The target is an anti-sigma factor antagonist from Spongiactinospora, possibly a single domain of the protein. Its site is a largely helical surface where hydrophobic side chains lie between arginines.

Target sequence: MDDDTLTIATATRHGVLVVRPAGRLVWNTAGIWHSWLETLPQDRLDGPVLIDLAELAFLDATGVSCLINAHRHLRRPGAAVAFARPGARVTRWLQVTGLLALLPVFDTTEAALRSLLRPMVTP

Starting binder, with three helices: MSKKLKKVLKAIKEFIEEIKNGDKYGFSPEVLRIINELLEDYDDYSEEEKEEIKEAFKEGLKENLKKLN

Predicted complex (target, then binder):
Amino acid sequence: MDDDTLTIATATRHGVLVVRPAGRLVWNTAGIWHSWLETLPQDRLDGPVLIDLAELAFLDATGVSCLINAHRHLRRPGAAVAFARPGARVTRWLQVTGLLALLPVFDTTEAALRSLLRPMVTP
Amino acid sequence: MSKKLKKVLKAIKEFIEEIKNGDKYGFSPEVLRIINELLEDYDDYSEEEKEEIKEAFKEGLKENLKKLN
């Protein structure tokens, strides 16, 4: 039980909610993540979301489930969710699980924002 | 297939099932240990075993992500 901490910062860029977890997303910090998701004000969920992983230093298998759950929880018709700037450990998890092919993951926040802000083809 | 790989594939299935349930029942400590060790040991698997591991995750997670649409 080492010094496991998780903090979550948010900002808005061009109408996109940018969520920036920092530290370790693991079995004993997952509760912080889940509580944050449940208490997020609904008026901040009416547009696309970018989860910026640049400060996420470590995750375990529980942390992977947390990222999947965030995508499921935050995605809405007309409002996509993307991830940006995974470090080496996060990238390795995404590779082993095949999530790179299933989730919109970008190397930069700019690429992620461009993807989230482009017009969607809808009927 | 080896006994180790069978155990890993079973753990992947259980891991994905709990994700599908929204973490309602919690992850078994044994499943978490096996999945976490898989990440560390991944390079020790043959290319054929790695493909089986990737397919087990991909198929289950693909279904999970589709339910959001």

The structures are predictions, and every verdict on binding is computed from them rather than measured. Each round makes substitutions in the reference, the best binder so far.

Round 1 tries Y25E, in the loop after helix 1, and is predicted to be harmless. Neither tyrosine nor glutamate holds a steady contact with the target.

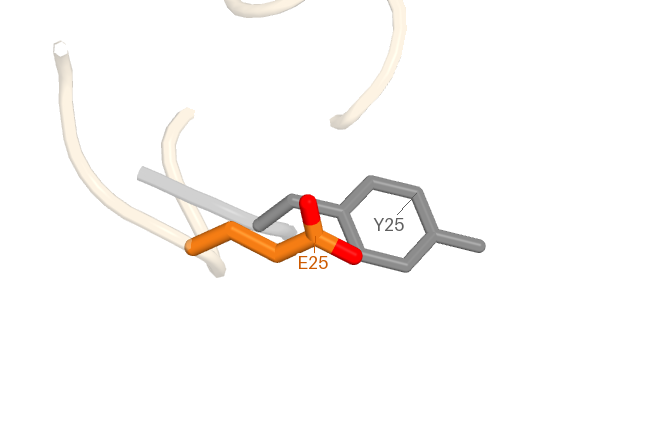
Y25E, with no target residue near enough to draw; close-ups show old side chains in gray, new ones in orange and target residues in blue. Each close-up shows one of several predicted models, with close polar atoms joined by dashes; the discussion ignores those that don't recur across predictions.

Round 2 combines L39M in helix 2 with F57M and K62R in helix 3, and the modelled interaction gets weaker. M39 and R62 keep their predecessors' contacts, but M57 retains only target T97, losing V96. The missing ring is a plausible, though not isolated, cause.

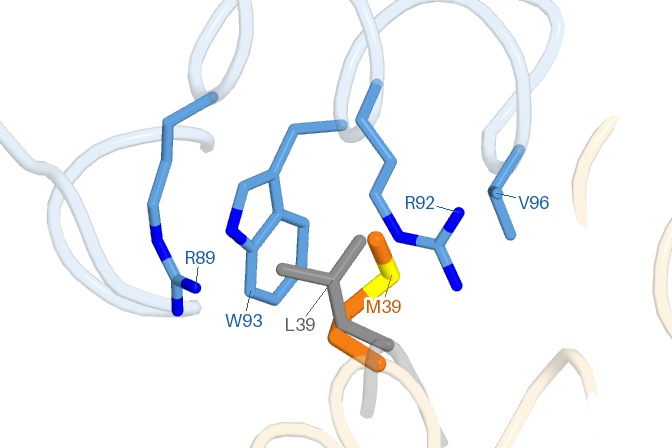
L39M with target R89, R92, W93 and V96.

In round 3, L39W alone is predicted to impair binding. Leucine lies against target R92, W93 and V96, its backbone hydrogen-bonded to R92. Tryptophan reaches R89 but gives up V96 and that bond, suggesting an awkward fit in these surroundings.

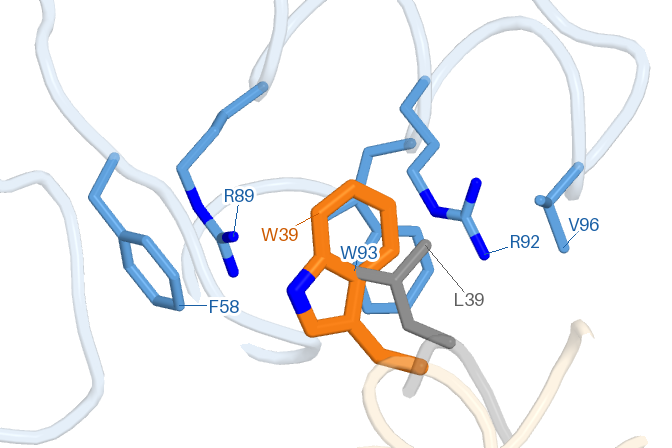
L39W with target F58, R89, R92, W93 and V96.

Round 4 brings F15Q, L32I and N64S, one per helix, and is predicted to be very harmful. The binder has no reliable placement, so new contacts cannot be read. F15 had rested on target A61 while the other two only grazed the target, making the lost phenylalanine the main suspect.

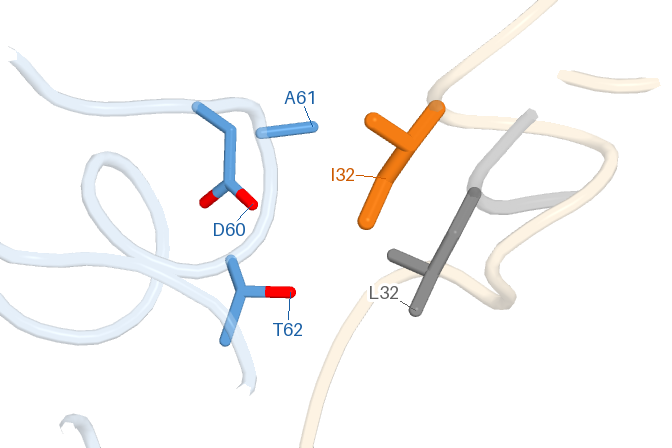
L32I with target D60, A61 and T62.

With I35L, N36Y and D43V, all in helix 2, round 5 is predicted to destabilize the complex. L35 loses target W93, Y36 trades a hydrogen bond to the target's A61 backbone for contact with F58, and V43 cannot keep the salt bridge to target R92. Any of these could matter.

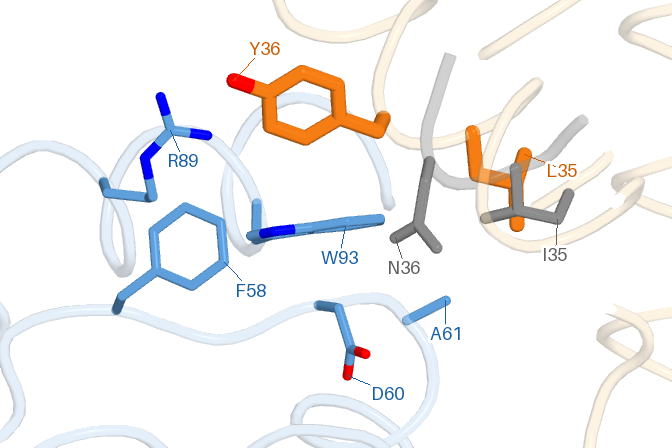
I35L and N36Y with target F58, A61 and W93.

Round 6, with E14L in helix 1, L39H and L68P in the tail, leaves predicted binding about level. Position 14 stays off the target, and P68 leaves target R72 to brush R75. H39 loses target V96 but hydrogen-bonds to W93, perhaps compensating.

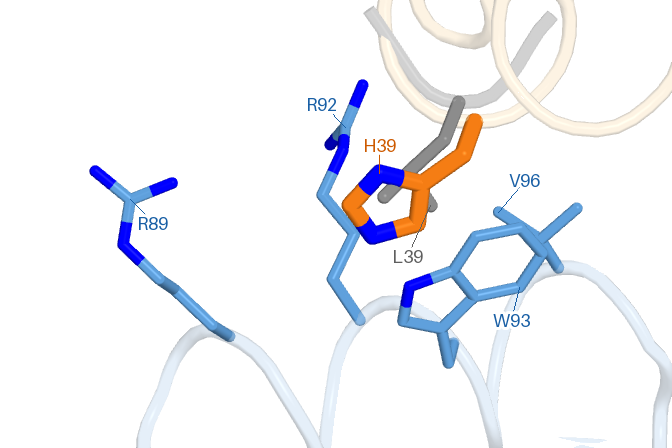
L39H with target R92, W93 and V96.

The round 7 variant, L39D, is predicted to bind more weakly. Aspartate forms salt bridges with target R89 and R92, but the V96 contact goes, as does binder E40's bridge to R89. The new charge seems to compete with its neighbour while sacrificing hydrophobic packing.

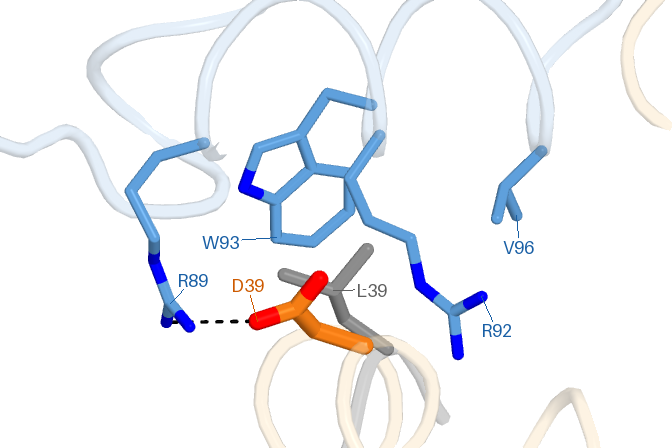
L39D with target R89, R92, W93 and V96.

Round 8 makes F15A, F57M and K58T, and the modelled interaction gets much weaker. No dependable pose emerges. The rings that met target A61, V96 and T97 are gone, and may have supported the binder's fold too; K58, in helix 3, had been marginal.

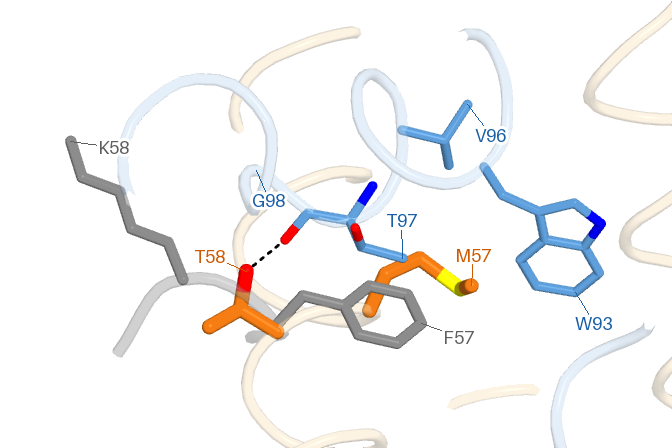
F57M and K58T with target V96, T97 and G98.

In round 9, F27L in the first loop, with L61S and N64D in helix 3, is predicted to impair binding severely. L27 slips away from target S65, and small, polar S61 abandons the packing on target I68 and L99, probably the greater loss. A new salt bridge from D64 to target R72 does not rescue the design.

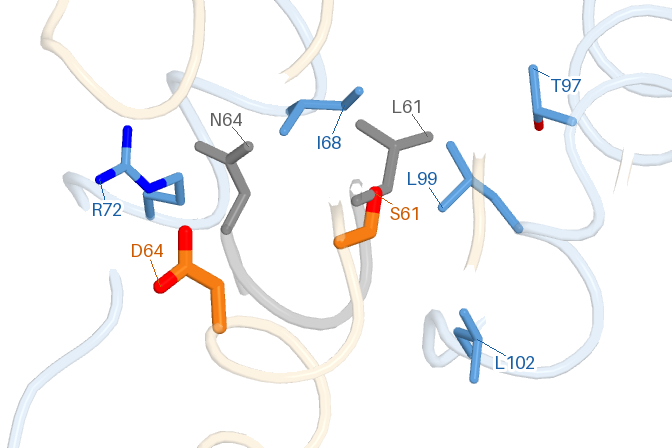
L61S and N64D with target I68, R72 and L99.

Round 10 installs I35W, L39W and L65W and is predicted to be harmless. W35 adds target D60 and V64, W39 shifts toward target F58 and L59, and W65, in helix 3, adds target I68 and L99. The broader packing may offset lost contacts, including binder N36's hydrogen bond. The cost of L39W apparently depends on its company.

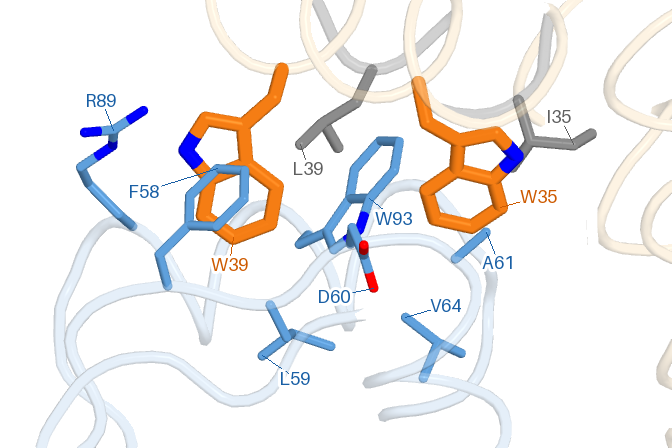
L39W and I35W with target F58, L59, A61, V64 and W93.

Round 11 joins K24P in the first loop, Y42F in helix 2 and K54Q in helix 3, and is predicted to improve binding. Unlike K24, P24 settles on target A30 and H34, and neighbouring binder Y25 now engages target W27, perhaps because proline stiffens the loop. F42 keeps target V96, while Q54 turns a glancing contact into a hydrogen bond with the target's Q95 backbone. Credit cannot be divided, and all three enter the reference.

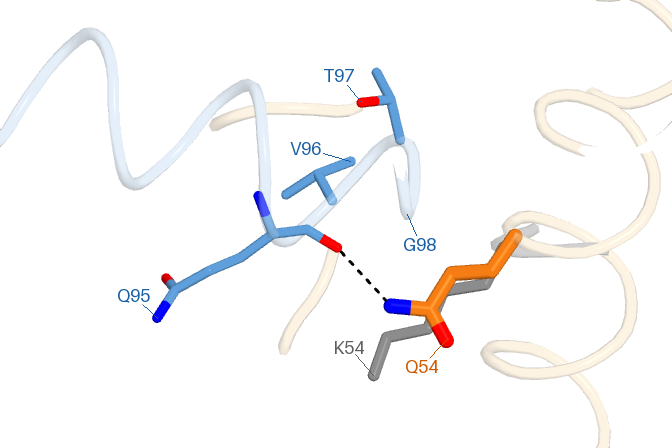
K54Q with target Q95, V96 and T97.

I53V, F57V and K58E, all in helix 3, make up round 12 and are predicted to destabilize the complex greatly. V53 still skims target V96 and V57 still meets T97, but E58 withdraws from target G98 and L102. The distant loop also loses target A30 and W27, so the smaller side chains may alter how the whole bundle sits.

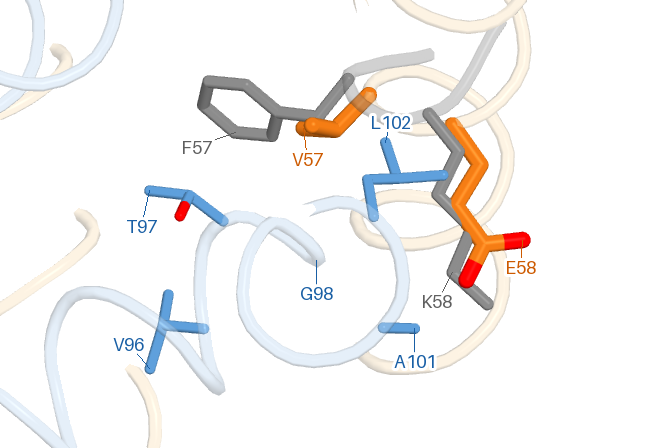
F57V and K58E with target T97, G98 and L102.

Round 13 tries L38A and L39F in helix 2 with L68P, and the modelled interaction gets stronger. A38 releases target V96, which binder Q54 picks up, and P68 loosens from target R75. F39 loses the backbone hydrogen bond but keeps target R89, R92, W93 and V96. A flat ring should suit those arginine and tryptophan faces, though its share is not isolated. All three are carried forward.

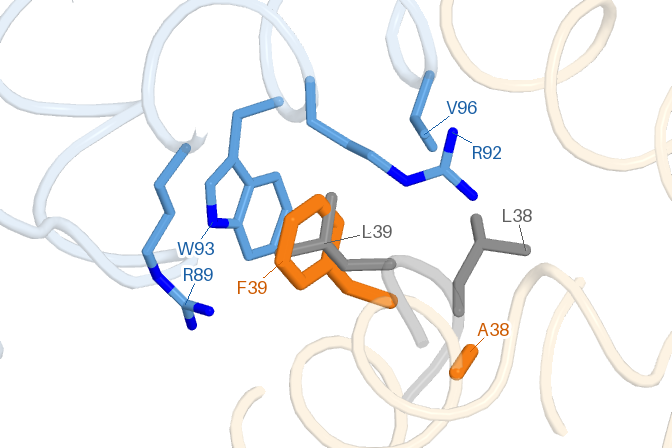
L39F and L38A with target R89, R92, W93 and V96.

For round 14, I19T in helix 1 with L61F and K62L, predicted binding hardly moves. T19 adds a hydrogen bond to target S65, F61 keeps target I68 and L99 covered, and L62 stays on target L102. Binder Y25 loses its contacts, so gains and losses may cancel.

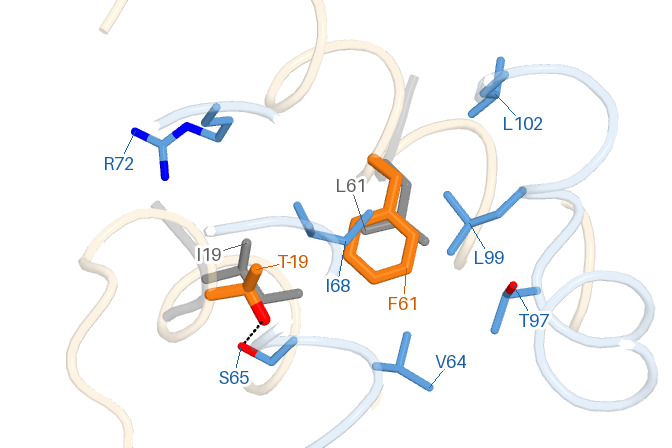
L61F and I19T with target S65, I68 and L99.

K58Y alone, in round 15, is predicted to stabilize the complex. Where lysine only brushed the target, tyrosine lies against G98 and L102, and its main chain hydrogen-bonds to that of target T97. Glycine's lack of a side chain probably lets the ring come close. Y58 joins the reference.

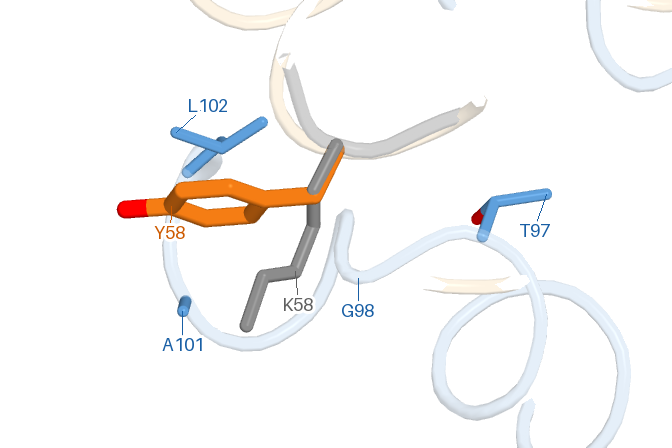
K58Y with target T97, G98 and L102.

Round 16 introduces I35F, L61E and P68V, and the design is predicted to bind far more weakly. F35 loses target W93, and E61 loses target I68 while placing a charge against L99 and L102, a likely penalty. V68 gains target R75, but the binder's first loop sheds contacts.

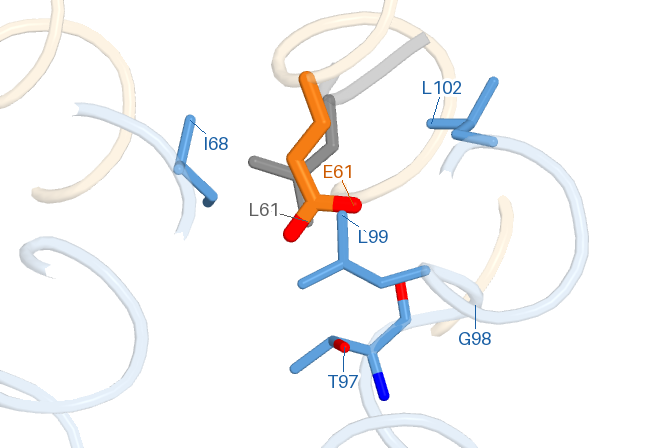
L61E with target I68, L99 and L102.

I35V, in round 17, is predicted to be harmless. Valine keeps both target A61 and W93, so the extra carbon of isoleucine appears dispensable.

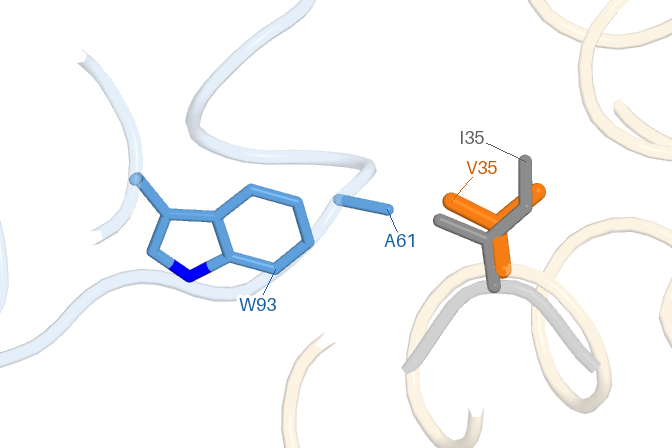
I35V with target A61 and W93.

Round 18 combines I19T, F27L and K50Q, and the modelled interaction is essentially unchanged. T19 keeps its packing and hydrogen-bonds to target S65 and N69, L27 moves from target S65 to T62, and position 50, in helix 3, stays clear. That F27L is tolerated here strengthens the suspicion of L61S in round 9.

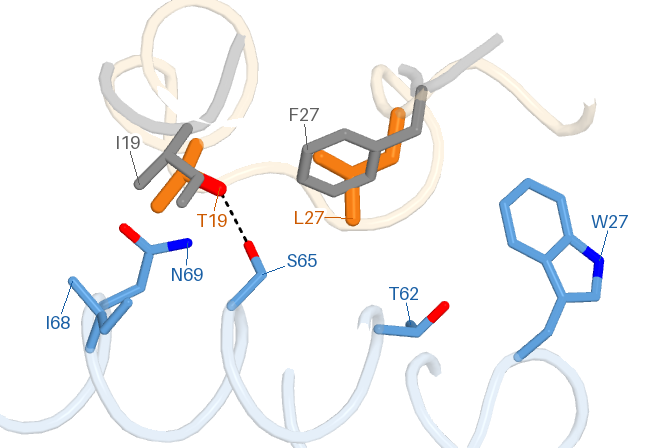
I19T and F27L with target T62, S65, I68 and N69.

The best design is the round 15 reference, carrying K24P, L38A, L39F, Y42F, K54Q, K58Y and L68P. It has a confidently modelled interface and is predicted to bind far more tightly than the start.

Final sequence: MSKKLKKVLKAIKEFIEEIKNGDPYGFSPEVLRIINEAFEDFDDYSEEEKEEIQEAFYEGLKENLKKPN

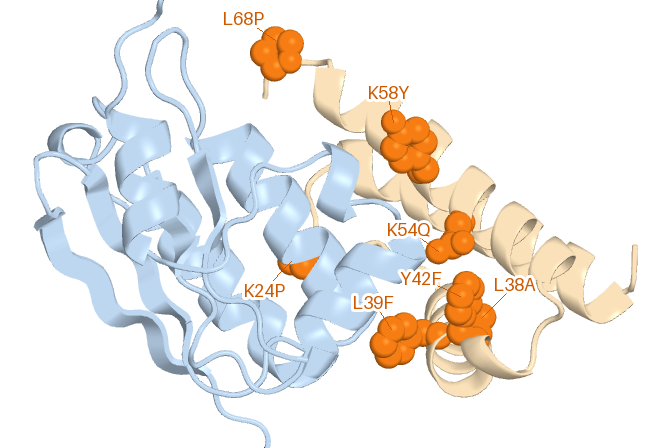
The final complex, target in pale blue and binder in pale orange, with side chains that differ from the start as orange spheres.

Against this target, the predictions favor a hydrophobic core of binder side chains: F15 on target A61, isoleucine or valine at 35 on target A61 and W93, F39 across target R92, W93 and V96, F57 on target T97, and leucine or phenylalanine at 61 on target I68 and L99. Tyrosine at 58, over target G98 and L102, is the only gain traced to a single substitution. Around this core, the favored binder has P24 and Y25 against the target's W27 to H34 stretch, N36 and Q54 hydrogen-bonded to target backbone, and E40 and D43 paired with target R89 and R92.

The predictions disfavor aspartate at binder position 39, or tryptophan there on its own. From combined substitutions, they also argue against removing the rings at 15 and 57, putting a polar or charged residue at 61, and letting 35 lose target W93. Extra salt bridges appear a poor exchange for hydrophobic packing.